# Substitutions in a nanobody designed against a ThiN domain protein

The target is the thiamine-phosphate synthase ThiN domain-containing protein from Methanocorpusculum.

Target sequence: MGAGAQSAVLRDLQKAHGKLQDVSRYIIPRDDLAIAYATADAVDKKGVAIARGSSVGFGVDEPIVKTLLTVRRFDPTIRSAACIRYEDDILATAVETLRDVEVYDPEKFPAGISTMDWGIASVCRKGVPLAIANPESSRGPGRICLLGTTPEEVANRILIISQRLTYIDI

Starting nanobody (VHH), numbered sequentially along the chain: EVKLVESGGGLVQPGGSLRLSCAASGSISSGFDMGWYRQTPGKQRDLVADIESSGSTAYGDSVKGRFTISRDNTKNTVYLQMNSLKPEDTAVYYCYGFKKIGGDYWGQGTQVTVSS

Folding the sequences together gives this model.
Amino acid sequence: MGAGAQSAVLRDLQKAHGKLQDVSRYIIPRDDLAIAYATADAVDKKGVAIARGSSVGFGVDEPIVKTLLTVRRFDPTIRSAACIRYEDDILATAVETLRDVEVYDPEKFPAGISTMDWGIASVCRKGVPLAIANPESSRGPGRICLLGTTPEEVANRILIISQRLTYIDI
Amino acid sequence: EVKLVESGGGLVQPGGSLRLSCAASGSISSGFDMGWYRQTPGKQRDLVADIESSGSTAYGDSVKGRFTISRDNTKNTVYLQMNSLKPEDTAVYYCYGFKKIGGDYWGQGTQVTVSS
């Protein structure tokens, strides 16, 4: 909870966020790409930092925060998340790259609370995958949320997926 | 093989307006989405607005209600109308475009400066 822990979170998050500037616009969500990083003891949004564009900070009320906090109820070593756009080809590439990807239908679950997403929770009951995806629904746009212990790990995986989708043909 | 050419930047007083244009040339196909990012020195770039080929728009939170993106498909041009400008809007504005496959395209950037 100390200031040193939050400073380290922000520093690592900003470094990873910087790497994501090279990601293809094709896989970026409509509301721009955000990456989240939680302190080791985070239990609510106050313990989670988000970087999006030029904004970096704790305590932001966003869907990715609820996703990460939900996942952390099942595996608290997971401290970072970032979501990319959901399309069939993007999902196929993510599955090929990560292998451990789970998909759920948000329409089959009631709305959650600020710290719990029931659809995410249902996926995590058998273990936290490397990514959780959902199609577009009445609850919001489709997304593929990558999960990891550090934001660098998450950012690197997104870069690999981006490169596999948008490489220059030879 | 798409070329993006931006225009319309400049110096303006707070509260003023500017209109940016971005003309796309080359092989424009259906599914080509376009938009604007902006960047200040030392910071990551921010989404300003985008517009899908369908006409669907999205805006960054800091510009909603003040900026309007529009598209003229006969000229393959997108416009960004910027009203009620604030010093915080000072940045280099980049036009971008992308296809599902074939990569991203970026303009050269145009400077917008909001200062009294």

All structures and outcomes described here are predictions from a structural model, plausible but not confirmed by measurement.

## 1. D33E and A58W

The pair D33E and A58W is favored by the calculation over the starting design. In CDR1, Asp33 has no steady contact, whereas Glu33 forms salt bridges with target Arg30 and Arg85, probably because its extra methylene brings the carboxylate within reach. In CDR2, Trp58 retains the packing of Ala58 against target Arg30 and extends it to Asp31. Either substitution could account for the gain, and both enter the baseline, the best design so far.

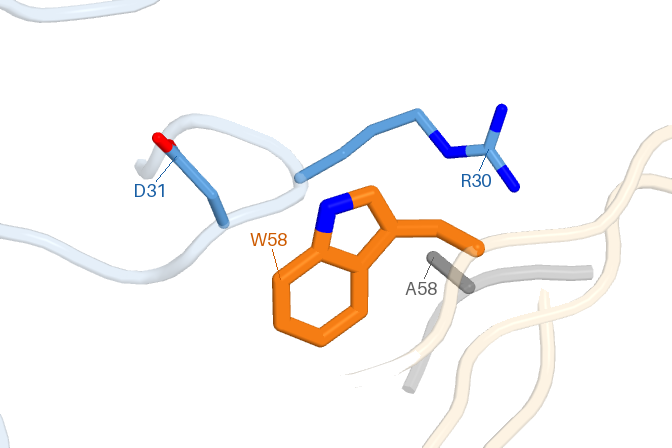
A58W beside target Arg30 and Asp31, with the old side chain in gray, the new one in orange and target residues in blue. The close-ups each come from a single predicted structure, whose polar contacts are dashed; only those that persist from model to model count as bonds in the text.

## 2. F98I, K100G, G102H and D104E

This variant combines F98I, K100G, G102H and D104E in CDR3, and the calculation favors it. His102 rests against target Thr166 and Asp169, where glycine had no stable contact. Glu104 preserves the aspartate's hydrogen bonds to target Ser24 and the Arg25 backbone. Ile98 stays against target Arg25 but leaves Tyr26, while Gly100 gives up the lysine's salt bridge to target Asp89 and most of its contact with Tyr26. The histidine's packing may outweigh these losses, although its effect is not isolated. All four substitutions are carried forward.

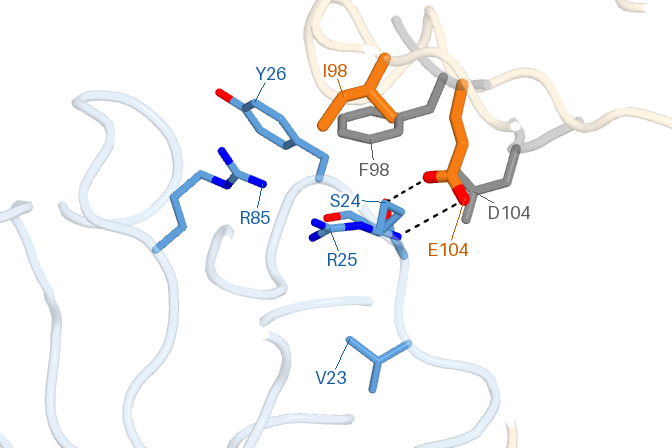
D104E and F98I with target Val23, Ser24, Arg25, Tyr26 and Arg85.

## 3. T57V and I101V

Together, T57V and I101V are neither favored nor disfavored. CDR2 position 57 only grazes target Arg30 with either side chain. In CDR3, Val101 covers the same target residues as isoleucine, Tyr26, Leu165 and Thr166, which suggests that this largely nonpolar patch accepts a slightly smaller branched residue. Binder Ile98 regains contact with target Tyr26, but the baseline is unchanged.

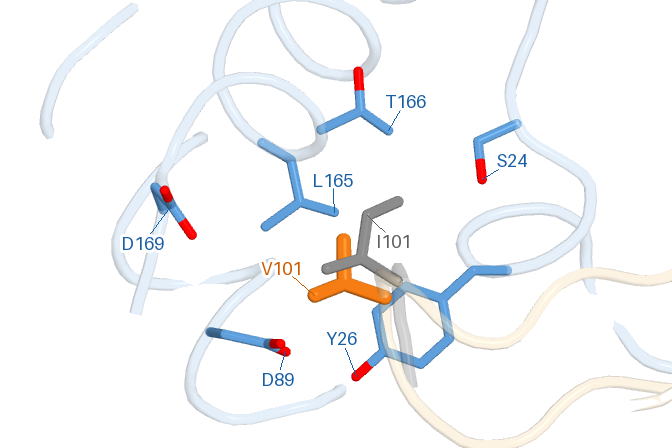
I101V among target residues including Tyr26, Leu165 and Thr166.

## 4. E33P, E52D, W58L and Y96W

The combination of E33P, E52D, W58L and Y96W is strongly disfavored, and the model cannot place the variant reliably. In the baseline, binder Glu33 now pairs with target Arg25 and Arg85, Glu52 pairs with target Arg30, and framework Tyr96 hydrogen-bonds to target Arg25. Proline removes a charge, aspartate shortens the reach of another, tryptophan lacks the tyrosine hydroxyl, and leucine offers less surface than Trp58. Any of these changes could contribute, and none is kept.

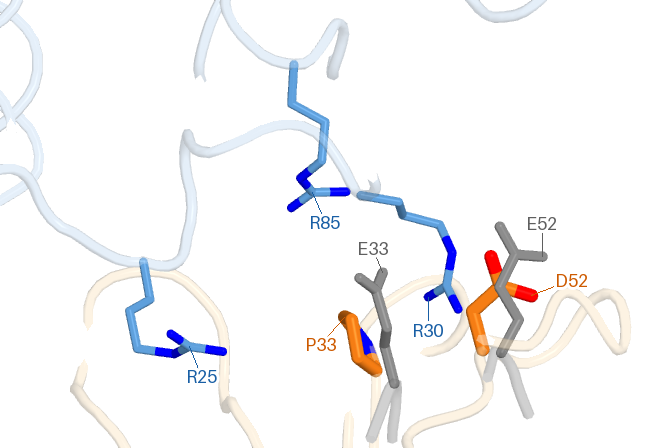
E33P and E52D with target Arg25, Arg30 and Arg85.

## 5. D50G and I51L

With D50G and I51L in CDR2, the design is heavily disfavored by the calculation. No dependable pose emerges, so only the old contacts offer an explanation. Binder Asp50 forms salt bridges with both Arg25 and Arg30 of the target, while binder Ile51 scarcely reaches the latter. Removing a carboxylate shared by two arginines is therefore the likelier cause. The baseline stands.

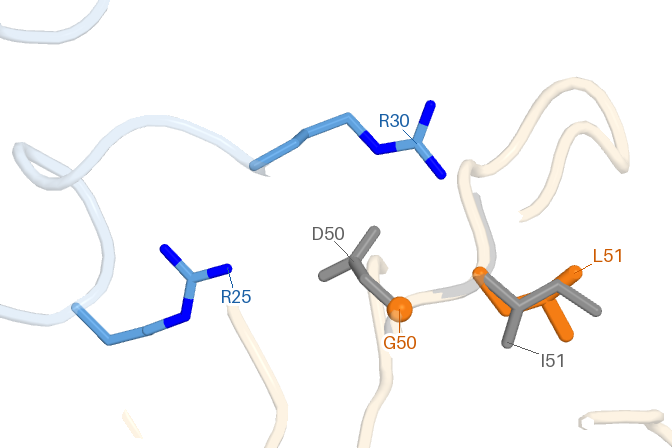
D50G and I51L laid onto the baseline pose, near target Arg25 and Arg30.

## 6. E52M and I101V

The variant carrying E52M and I101V is disfavored and is set aside. In CDR2, Met52 still lies against target Arg30 but cannot form the glutamate's salt bridge, and a new hydrogen bond from framework Tyr37 to target Arg25 does not compensate. Val101 keeps the isoleucine's contacts and was tolerated in variant 3, so the lost charge at position 52 is the probable cost.

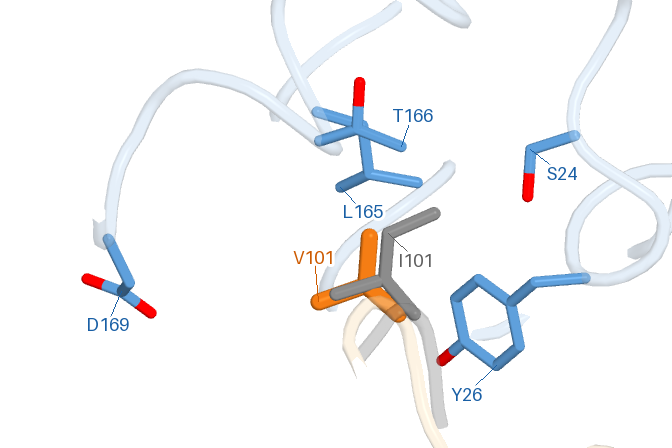
I101V with target Ser24, Tyr26, Leu165, Thr166 and Asp169.

## 7. E52L, S56M, Y96S and G100T

E52L, S56M, Y96S and G100T are sharply disfavored as a group, leaving the binding geometry uncertain and the baseline intact. Nonpolar side chains replace CDR2 residues Glu52 and Ser56, which engage target Arg30 through a salt bridge and hydrogen bonds, respectively. Ser96 is probably too short to reproduce the tyrosine's contacts with target Arg25, and Thr100 adds bulk near target Tyr26. Their individual costs cannot be separated.

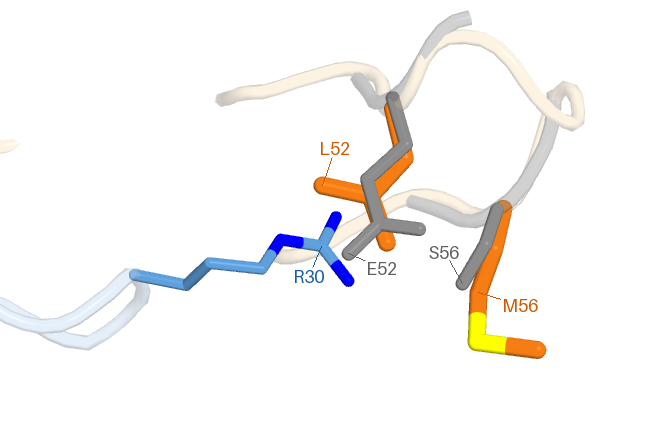
S56M and E52L superimposed on the baseline pose beside target Arg30.

## 8. I51Q and G100V

When I51Q is paired with G100V, the calculation strongly disfavors the result. The edited sites explain little: before and after, position 51 only brushes target Arg30, and position 100 only brushes target Tyr26. However, binder Ile101 loses its packing against target Leu165 and Thr166, even as binder Ile98 gains contact with target Tyr26. Valine may restrict a CDR3 conformation that glycine permits, though Gln51 could also contribute. Neither substitution is retained.

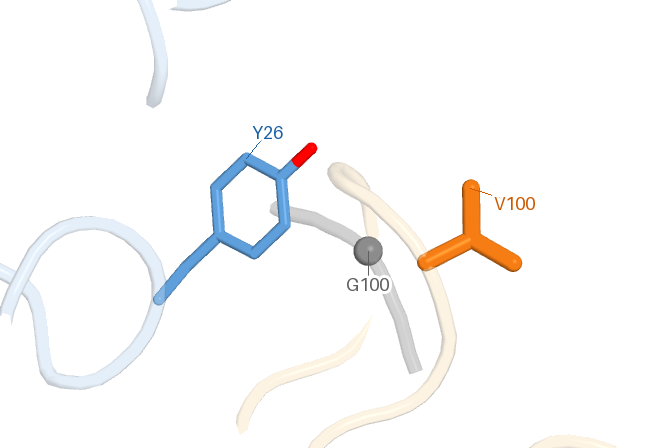
G100V next to target Tyr26.

## 9. E52S and S56G

The CDR2 substitutions E52S and S56G are disfavored by a wide margin. Both positions lose their polar contacts with target Arg30 and instead make only marginal contact with target Glu136. Binder Asp50 also loses its backbone hydrogen bond to target Arg30. The smaller residues appear unable to hold the loop around this arginine, and the baseline remains as it was.

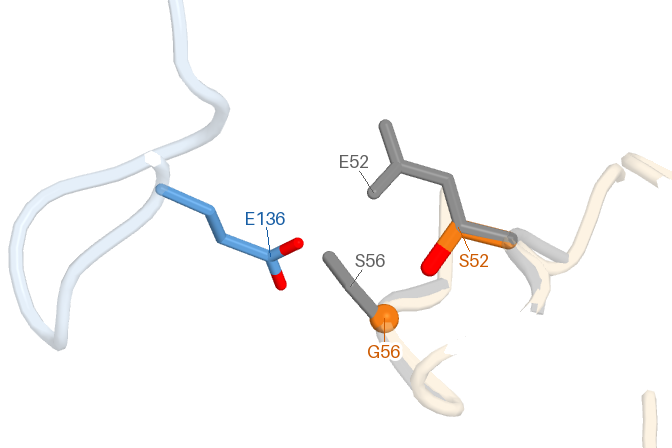
S56G and E52S near target Glu136, with the old binder laid onto the new pose.

## 10. E52I and Y96D

Introducing E52I and Y96D gives a strongly disfavored variant with no trustworthy pose. Isoleucine cannot maintain the salt bridge to target Arg30. Aspartate might seem a suitable partner for target Arg25, but it lacks the reach and aromatic surface of binder Tyr96. An added charge at one site does not make up for the combined losses, and both substitutions are discarded.

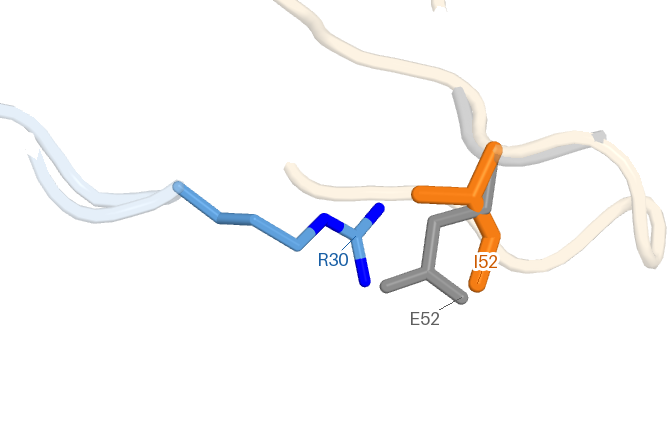
E52I placed on the baseline pose beside target Arg30.

## 11. W58A and G103N

W58A, a return to the starting residue, is combined with G103N in CDR3, and the pair is favored by the calculation. Ala58 keeps contact with target Arg30 but gives up Asp31. Asn103, like glycine, has no steady target contact, so the edited sites do not explain the gain directly.

Elsewhere, binder Glu33 gains packing against target Arg30, binder Ile98 against target Tyr26, and binder His102 hydrogen-bonds to the backbone of target Ile168. The loops may be settling into a better fit. This variant becomes the baseline, showing that the tryptophan from variant 1 is dispensable here.

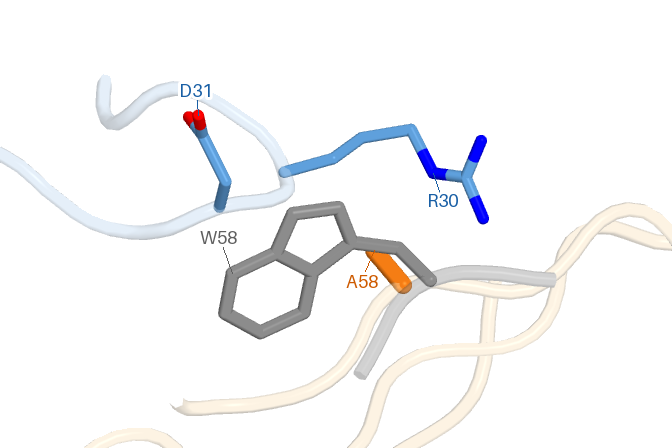
W58A with target Arg30 and Asp31.

## 12. I98Y and I101N

Against the new baseline, I98Y and I101N are heavily disfavored, and the model finds no convincing placement. Binder Ile98 normally lies against target Arg25 and Tyr26, and binder Ile101 against target Tyr26, Leu165 and Thr166. Polar asparagine probably suits the latter patch poorly, unlike valine. Tyrosine may crowd position 98, although the starting design accommodates phenylalanine there. Both isoleucines stay.

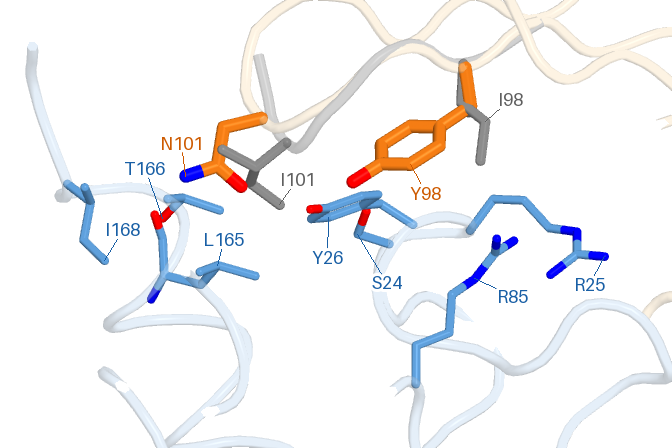
I101N and I98Y laid onto the baseline pose, with target residues including Arg25, Tyr26, Leu165 and Thr166.

## 13. D50Y and E104D

The variant with D50Y and E104D is strongly disfavored and is not adopted. Its pose is unresolved, but Asp104 in earlier designs makes the same contacts with target Ser24 and Arg25 as Glu104. Suspicion therefore falls on Tyr50, which puts a bulky neutral ring in place of the carboxylate linking target Arg25 and Arg30. This reading agrees with variant 5.

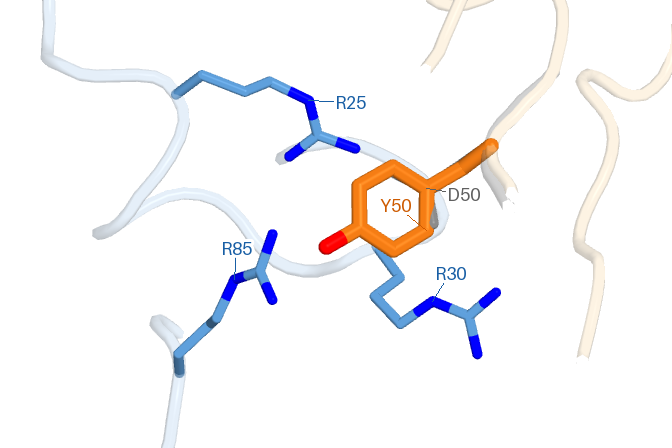
D50Y overlaid on the baseline pose, with target Arg25, Arg30 and Arg85.

## 14. I51R and S56K

I51R and S56K leave the calculation essentially indifferent. Arg51 loses the isoleucine's faint contact with target Arg30. Lys56 exchanges the serine's hydrogen bonds to that arginine for a salt bridge with target Glu136, and binder Ala58 gains packing against target Asp31. The new contacts may balance those lost, which would explain why CDR2 tolerates two added positive charges. The baseline does not change.

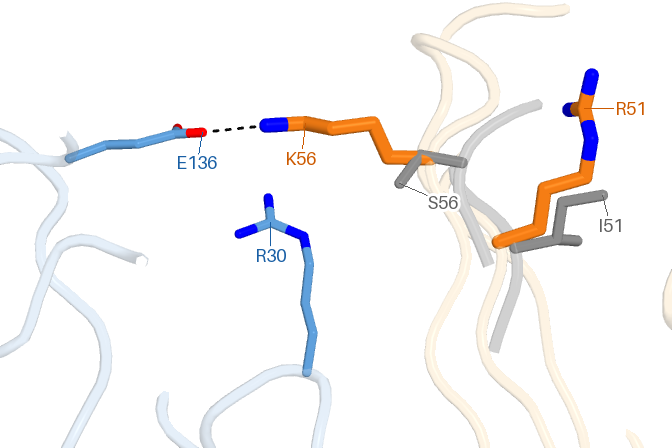
S56K and I51R with target Arg30 and Glu136.

## 15. F32V and E33D

In CDR1, F32V together with the reversion E33D is disfavored. Position 32 has no persistent target contact with either residue. Shortening Glu33 removes its salt bridges to target Arg25 and Arg85 and its packing against Arg30, and binder Asp50 also stops packing against that last arginine. As in variant 1, side-chain length seems to matter alongside charge, although a structural effect of Val32 cannot be excluded. The baseline is retained.

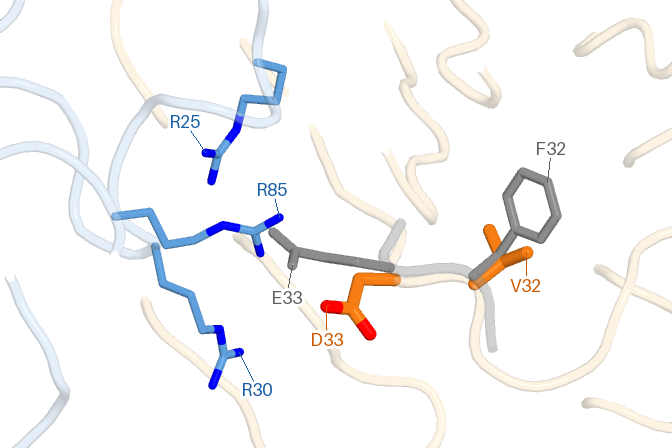
E33D and F32V with target Arg25, Arg30 and Arg85.

## 16. S56Q, Y96Q, G100Y and E104Y

The set S56Q, Y96Q, G100Y and E104Y is strongly disfavored by the calculation and yields no reliable complex. The glutamines replace hydrogen-bonding partners of target Arg30 and Arg25. Tyr100 introduces a large ring where glycine sat close to target Tyr26, and Tyr104 removes the carboxylate beside target Ser24 and Arg25. Lost polar contacts and crowding in CDR3 are both plausible causes, and the set is dropped.

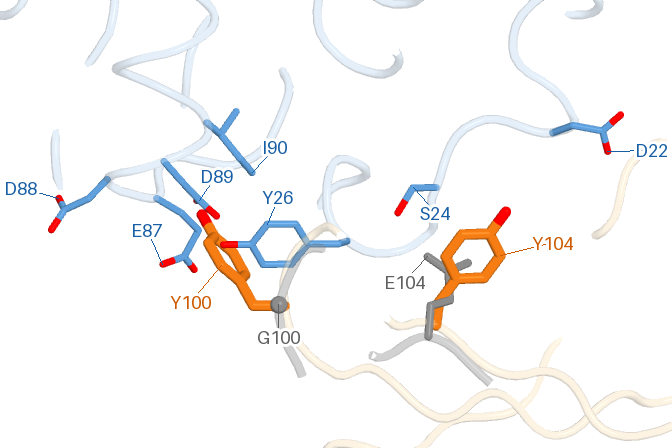
E104Y and G100Y laid onto the baseline pose, with target residues including Ser24, Tyr26 and Asp89.

## Resulting design and interface preferences

The best design overall is variant 11, which the calculation strongly favors over the start. It carries D33E, F98I, K100G, G102H, G103N and D104E, and its interface is predicted with confidence.

Final sequence: EVKLVESGGGLVQPGGSLRLSCAASGSISSGFEMGWYRQTPGKQRDLVADIESSGSTAYGDSVKGRFTISRDNTKNTVYLQMNSLKPEDTAVYYCYGIKGIHNEYWGQGTQVTVSS

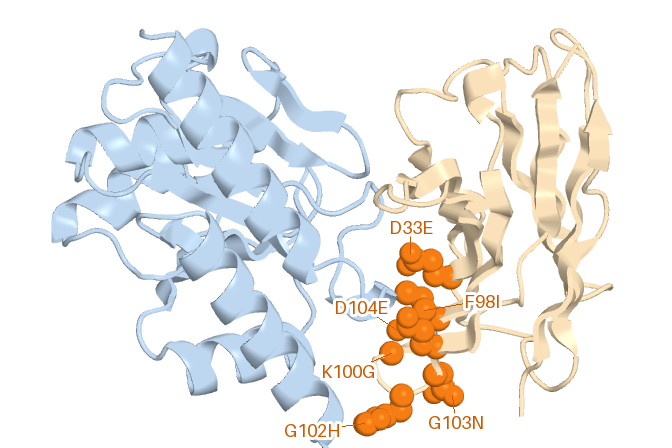
The whole final complex, with the target in pale blue, the binder in pale orange and side chains that differ from the start as orange spheres.

The predictions chiefly favor acidic side chains around target Arg25, Arg30 and Arg85: glutamate at binder position 33, where aspartate appears too short, aspartate at 50 and glutamate at 52. Binder Tyr96 and an acidic residue at 104 add packing and hydrogen bonds around target Arg25. Framework Tyr37, Gln44, Asp46 and Leu47 extend the modelled interface to target His17, Asp31, Asp32 and Ser54, but no variant tests them.

In CDR3, the favored pattern is isoleucine at 98, glycine at 100, a branched nonpolar residue at 101 against target Tyr26, Leu165 and Thr166, and histidine at 102 beside target Thr166 and Ile168. In CDR2, alanine suffices at 58, and position 56 can apparently trade one polar partner for another.

The predictions argue against removing the acidic cluster's charges, replacing Tyr96, enlarging Gly100 or making position 101 polar. Because every variant combines substitutions, these preferences are inferences, best supported where several variants agree, as at binder positions 33, 50 and 52.